Side-chain replacements in a minibinder against a response regulatory domain

The target was a response regulatory domain-containing protein from Ignavibacteria.

Target sequence: MKVLIADDNKNVRELIKKILLNAQMKVELLEAIDGEDAISIFQKKRPDLVLMDIVMTPIDGLVATRKIISMNPQAKIIIVSQYPEEEYKREAFACGAIEYFNKENLSAIPSIIKKYIQTQ

Starting minibinder, 72 residues: SLVQKLREEIEKLRRLTKKYGEYALRQIAEGNFKKLEEGRRRFKREDDEIWGRIAELIEEIFEAKRSGKLNQ

Structure prediction before any mutation:
Amino acid sequence: MKVLIADDNKNVRELIKKILLNAQMKVELLEAIDGEDAISIFQKKRPDLVLMDIVMTPIDGLVATRKIISMNPQAKIIIVSQYPEEEYKREAFACGAIEYFNKENLSAIPSIIKKYIQTQ
Amino acid sequence: SLVQKLREEIEKLRRLTKKYGEYALRQIAEGNFKKLEEGRRRFKREDDEIWGRIAELIEEIFEAKRSGKLNQ
Repeated sequence: MKVLIADDNKNVRELIKKILLNAQMKVELLEAIDGEDAISIFQKKRPDLVLMDIVMTPIDGLVATRKIISMNPQAKIIIVSQYPEEEYKREAFACGAIEYFNKENLSAIPSIIKKYIQTQ
Repeated sequence: SLVQKLREEIEKLRRLTKKYGEYALRQIAEGNFKKLEEGRRRFKREDDEIWGRIAELIEEIFEAKRSGKLNQ
């Protein structure tokens, strides 16, 4: 069971890993530093779930989400964002994301992962 | 308290995120794309620092819960 964490902020990636370890989640963690990296790792490793930040350069998370979904319509991508605006949420779902999650509530990440990975 | 400190850092993050958004829109409207990129890097550094403190506080909260749970 593989989860890709795509965020250009090392502290955010490390925090998510700490939260999952503290919740005793048994998952293989992959990391991407931008949207281009996320696409490449998805193609190579085929993670079961992607936690995708929006604001990354040179390719942002919404662009990366759309590309990944076009190549694999079954991809499970959760947008993880600091931006509360409804427009970003609508764009995330339009790109094919299955969930839009606020970074302020990272403690709920284990529950969200269980929700989408345990669906057979 | 650790929880209060965490809330304070999250509020700083929210304010920084809004400030960057407003700054970026201004630079785009004025055609100042070099300043846009420089501002992005500056806000990125501040964003990283806040997330670093958030990560430390979360670690401390996890440790406190484990210790309190074992001491009960």

All structures were modeled, and every effect on binding described here is a prediction from those models, not a measurement.

The first candidate carried Y20→M + W51→S + A55→W. In the binder's second helix, W51 had lain against target N9, V12, L15, Q82, K103 and L106 and hydrogen-bonded to Q82, while A55 touched target L15. Y20, in the first helix, only grazed target Y83. Computed binding went down sharply, and the starting sequence remained the working design. No reliable bound arrangement emerged. Removing the large indole ring was a plausible cause, although the replacements were not tested separately.

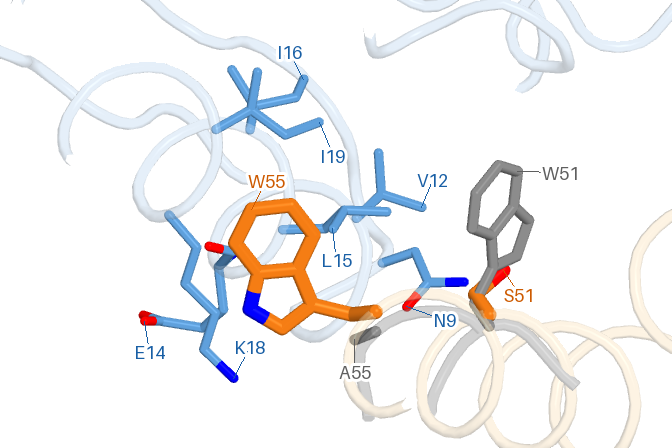
W51→S + A55→W laid onto the earlier design's pose, with old side chains gray, new ones orange, and target residues, including V12, L15 and K18, blue. The close-ups each come from a single predicted structure, whose polar contacts are dashed; the text goes by what most predictions agree on, which may be fewer bonds.

L13→H + R40→S changed a leucine that rested on target Q82 and an arginine that rested on target T57. The calculation disfavored the pair, and it was dropped. The binder could not be placed with confidence, so no new contacts were available to explain the result.

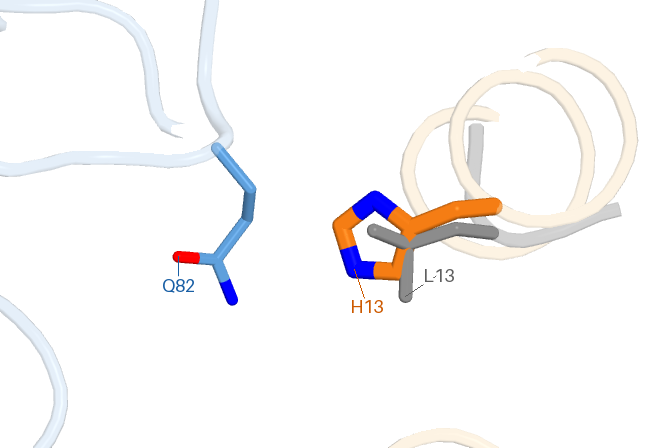
L13→H beside target Q82.

In L13→V + T17→I + K44→R, the original L13 touched target Q82, and T17 hydrogen-bonded to that glutamine while contacting target Y83. K44 formed a salt bridge with target D8 and a hydrogen bond to its backbone. This candidate was predicted to bind much more weakly and was set aside. Its position on the target was uncertain. Isoleucine lacks threonine's hydroxyl, which may have contributed.

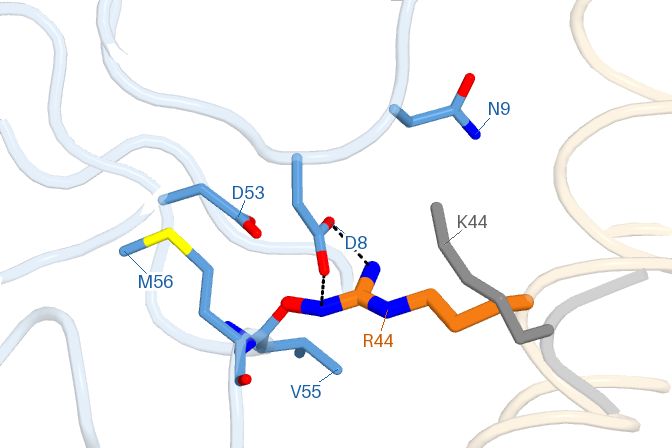
K44→R near target D8, N9 and D53.

The next candidate, T17→F + R40→H + A55→M, altered the binder's contacts with target Q82 and Y83, with T57, and with L15, respectively. Predicted binding was reduced, leaving the working design as it was. No dependable complex was obtained. Exchanging a small hydrogen-bonding side chain for a bulky ring at binder position 17 was one possible cause.

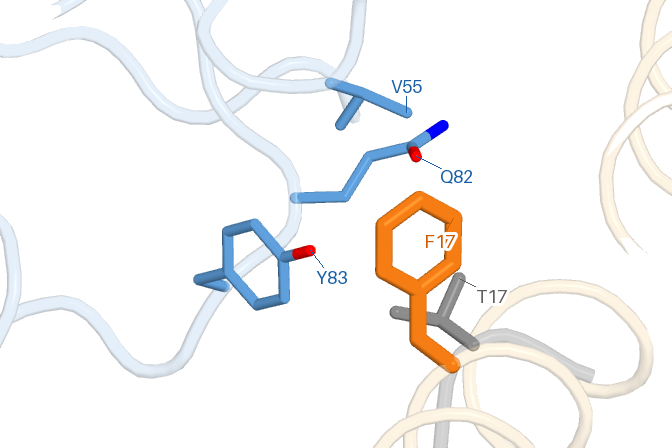
T17→F near target V55, Q82 and Y83.

A55→L, made alone, enlarged the alanine that touched target L15. Computed binding went up, and this became the working design. The leucine reached target E14 as well as L15, although binder L13 and W51 no longer nestled against target Q82. The longer nonpolar side chain probably covered more of the target helix than a methyl group could.

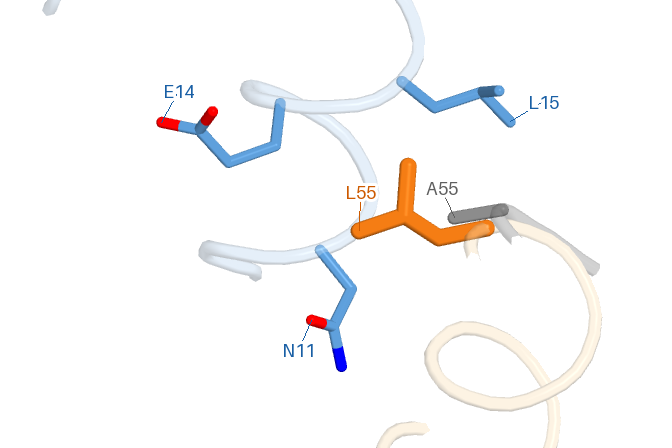
A55→L with target N11, E14 and L15.

R14→K + F43→I + F62→T followed. Binder R14 had lain against target E104 in a salt bridge, F43 had brushed target Q82 and Y83, and F62 had covered target K18, I19 and N22. The combination was expected to reduce affinity greatly and was not kept. The model gave no trustworthy placement. Threonine seemed too small to stand in for the ring at position 62, but its effect was not isolated.

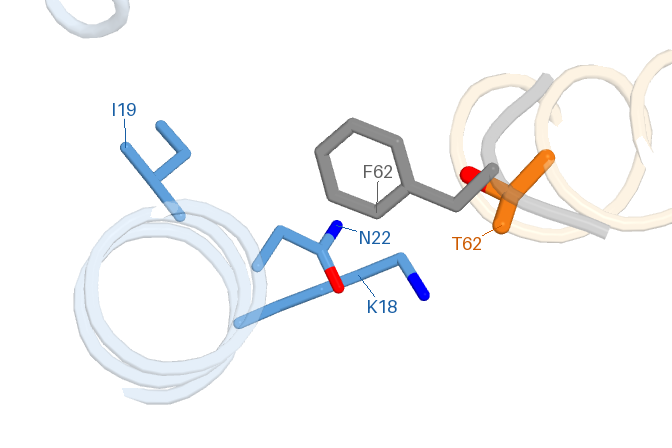
F62→T with target K18, I19 and N22.

In L25→N + D48→N, the leucine had no persistent target contact, while the aspartate hydrogen-bonded to target N9 and, through its backbone, to target N11. The calculation favored this candidate, and both replacements were carried forward. Binder N48 kept those bonds, N25 stayed out of contact, and K44 gained a hydrogen bond to the backbone of target V55. Removing a negative charge near the target loop containing D8 may have helped, though a contribution from position 25 could not be excluded.

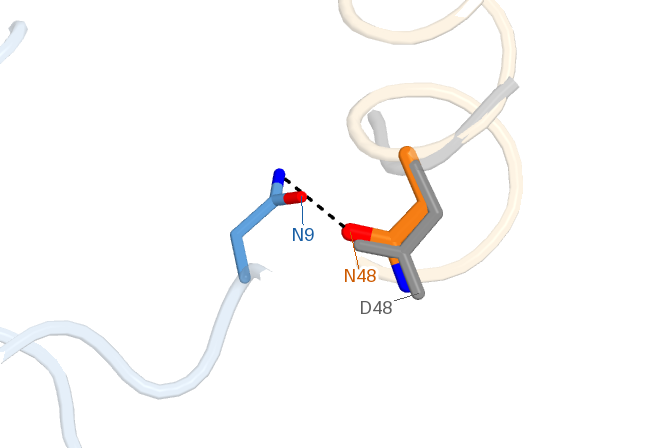
D48→N beside target N9.

L55→Q put a polar amide in place of the leucine lying on target E14 and L15. Computed binding fell steeply, so the leucine stayed. The candidate had no well-defined bound position. Because this was the only replacement, it suggested that nonpolar contact around target L15 mattered, and that side-chain length alone was not enough.

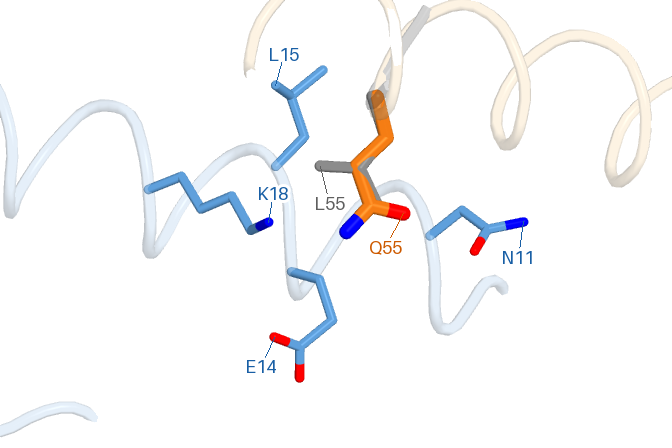
L55→Q with target N11, E14, L15 and K18.

I10→F + G52→L + N71→P involved residues with little contact: I10 skimmed target E104, G52 skimmed target N11, and N71, in a loop, had no lasting partner on the target. The candidate was predicted to bind more tightly and became the working design. Binder F10 now rested on target E104 and L52 on target N11, while P71 made no stable contact. Binder L55 also reached target K18. The larger side chains probably filled open space at the interface, though no single replacement could be credited.

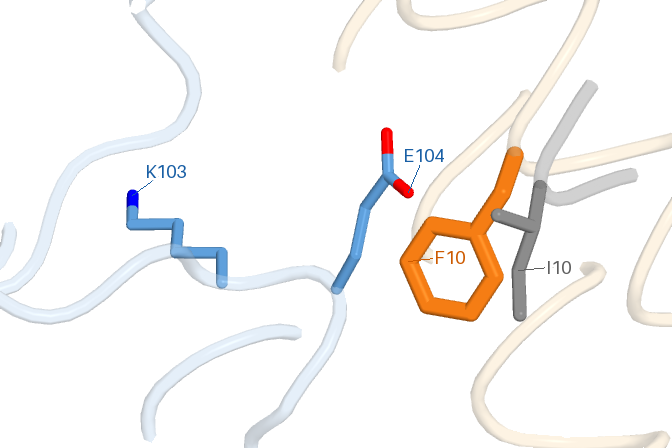
I10→F near target K103 and E104.

D47→N neutralized a second-helix aspartate that hydrogen-bonded to target N9 and Q82. Predicted binding was essentially unchanged, and the working design kept D47. The asparagine bonded only to Q82, suggesting that the charge and the bond to N9 together offered little net benefit.

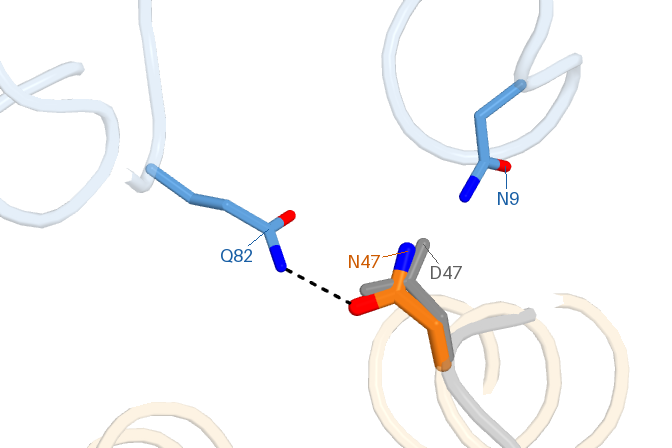
D47→N with target N9 and Q82.

F10→N + W51→M + I58→W replaced the phenylalanine on target E104, the tryptophan spanning target N9, V12, L15, K103 and L106 and bonded to Q82, and the isoleucine on target L15. The calculation strongly disfavored the set, which was discarded. Binder N10 still touched target E104, and W58 touched target L15 and S107, but M51 reached only target V12. Binder T17 also lost its hydrogen bond to target Q82. The shrunken contact at position 51 was the likeliest cause, since methionine has neither the breadth nor the hydrogen-bond donor of an indole.

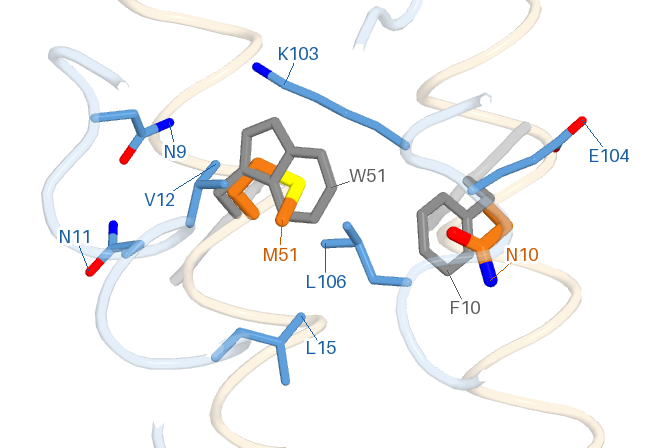
W51→M + F10→N among target residues including V12, L15, K103, E104 and L106.

Before R14→N + T17→L + L55→K, the arginine formed a salt bridge with target E104, the threonine engaged target Q82 and Y83, and the leucine lay across target E14, L15 and K18. Predicted binding was reduced, and none of the replacements was retained. Binder N14 made a hydrogen bond in place of the salt bridge, and L17 touched the same partners without bonding to Q82. K55 gained a hydrogen bond to target N11 and a salt bridge with E14 but left L15 and K18. The new polar links apparently did not make up for what was lost.

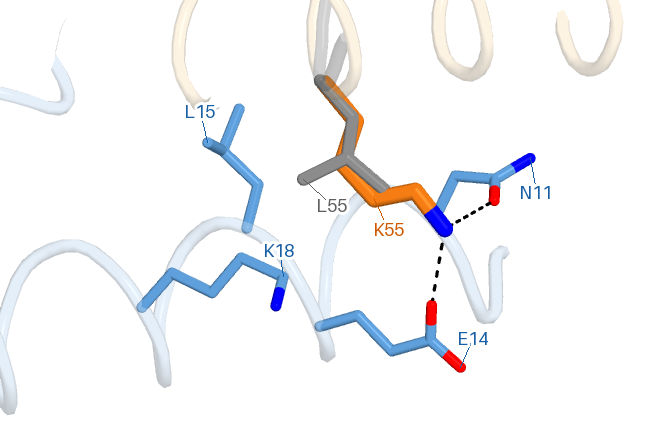
L55→K with target N11, E14, L15 and K18.

F10→I + F62→L + P71→S exchanged the ring on target E104, the ring on target K18, I19 and N22, and a proline with no regular target contact. Computed binding dropped markedly, and the working design stood. Binder I10 scarcely reached target E104, L62 retained only target N22, and D47 lost its bond to target N9. The smaller aliphatic side chains probably could not span the surfaces that the rings had covered.

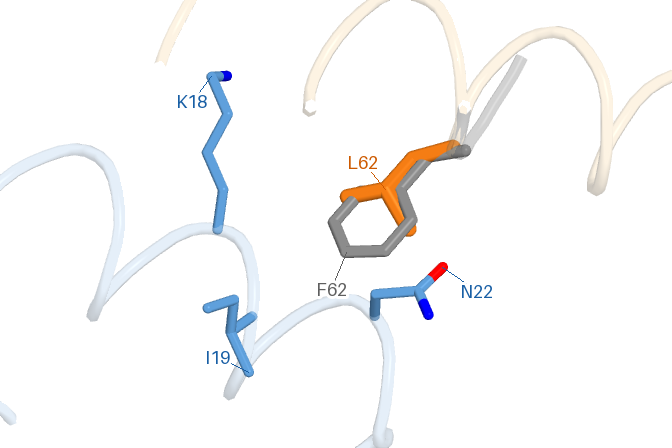
F62→L with target K18, I19 and N22.

E59→R reversed the charge of a glutamate that lay against target K18 and formed a salt bridge with it. This replacement was expected to reduce affinity substantially and was rejected. Arginine still touched K18, but the salt bridge was gone. Placing like charges together most likely turned an attraction into a repulsion.

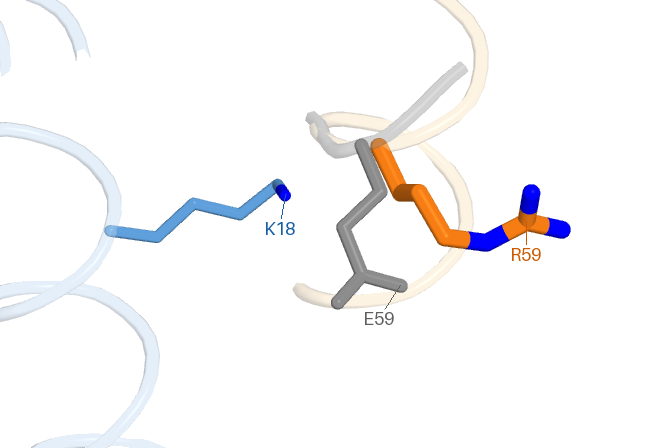
E59→R beside target K18.

Y20→F removed the hydroxyl from a tyrosine that had no consistent target contact in the working design. The calculation showed no clear preference, and Y20 was retained. Phenylalanine only grazed target Y83, consistent with a peripheral position where the hydroxyl mattered little.

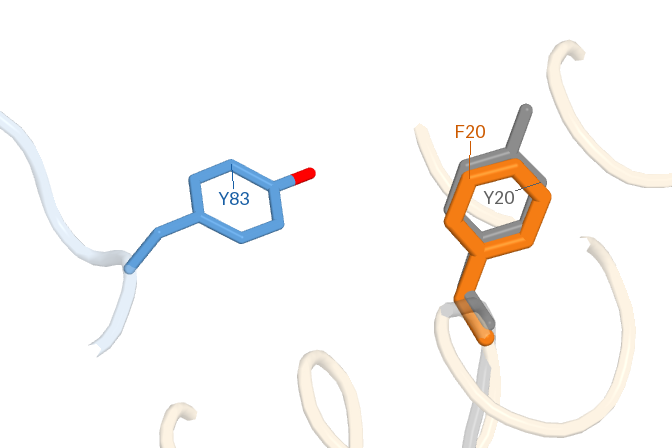
Y20→F beside target Y83.

D47→N + I58→T + S67→T changed the aspartate bonded to target N9 and Q82, the isoleucine on target L15, and a serine without sustained target contact. Predicted binding was improved, and the replacements were adopted. Binder N47 bonded only to target Q82, T58 still touched target L15, and T67 remained out of contact. Since D47→N alone had been neutral, the gain presumably involved one or both threonines, or the combination. The contacts did not explain it.

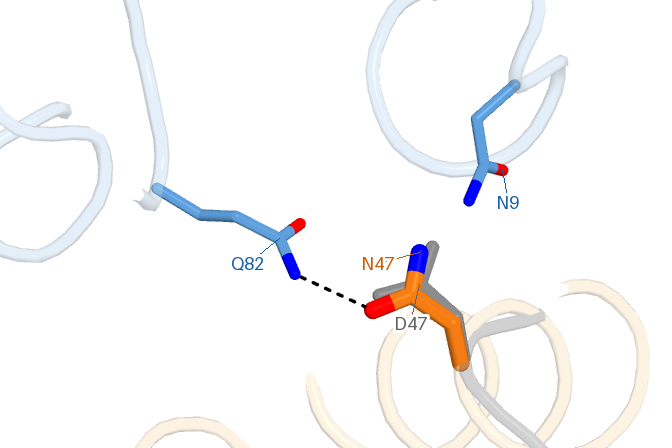
D47→N alongside target N9 and Q82.

This last candidate was the best overall. Its interface was modeled with confidence, and it was predicted to bind much more tightly than the starting design. It carried I10→F + L25→N + D47→N + D48→N + G52→L + A55→L + I58→T + S67→T + N71→P.

Final sequence: SLVQKLREEFEKLRRLTKKYGEYANRQIAEGNFKKLEEGRRRFKRENNEIWLRILELTEEIFEAKRTGKLPQ

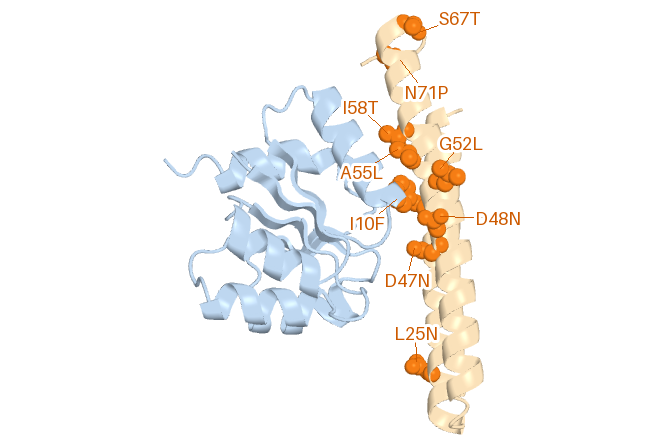
The whole final complex, with the target pale blue, the binder pale orange, and side chains that differ from the start as orange spheres.

Overall, the predictions favored a binder whose second helix laid large nonpolar side chains along the target helix from N11 to N22. The main choices were tryptophan at binder position 51, reaching target V12, L15 and L106 and bonding to Q82; leucine at 55, over target E14 and L15; and phenylalanine at 62, over target K18, I19 and N22. Glutamate at 59 supplied the negative charge that target K18 appeared to require. The evidence was most direct for positions 55 and 59, which were changed alone.

Around this core, the favored design had leucine at 52 against target N11, threonine at 58 against target L15, and neutral hydrogen-bonding asparagines at 47 and 48. Its first helix presented F10 and R14 to target E104, and L13 and T17 to target Q82. The predictions argued against glutamine or lysine at binder position 55 and a positive charge at 59. On the less direct evidence of combined replacements, they also disfavored giving up the aromatic rings at 10, 51 and 62 or the hydroxyl at 17.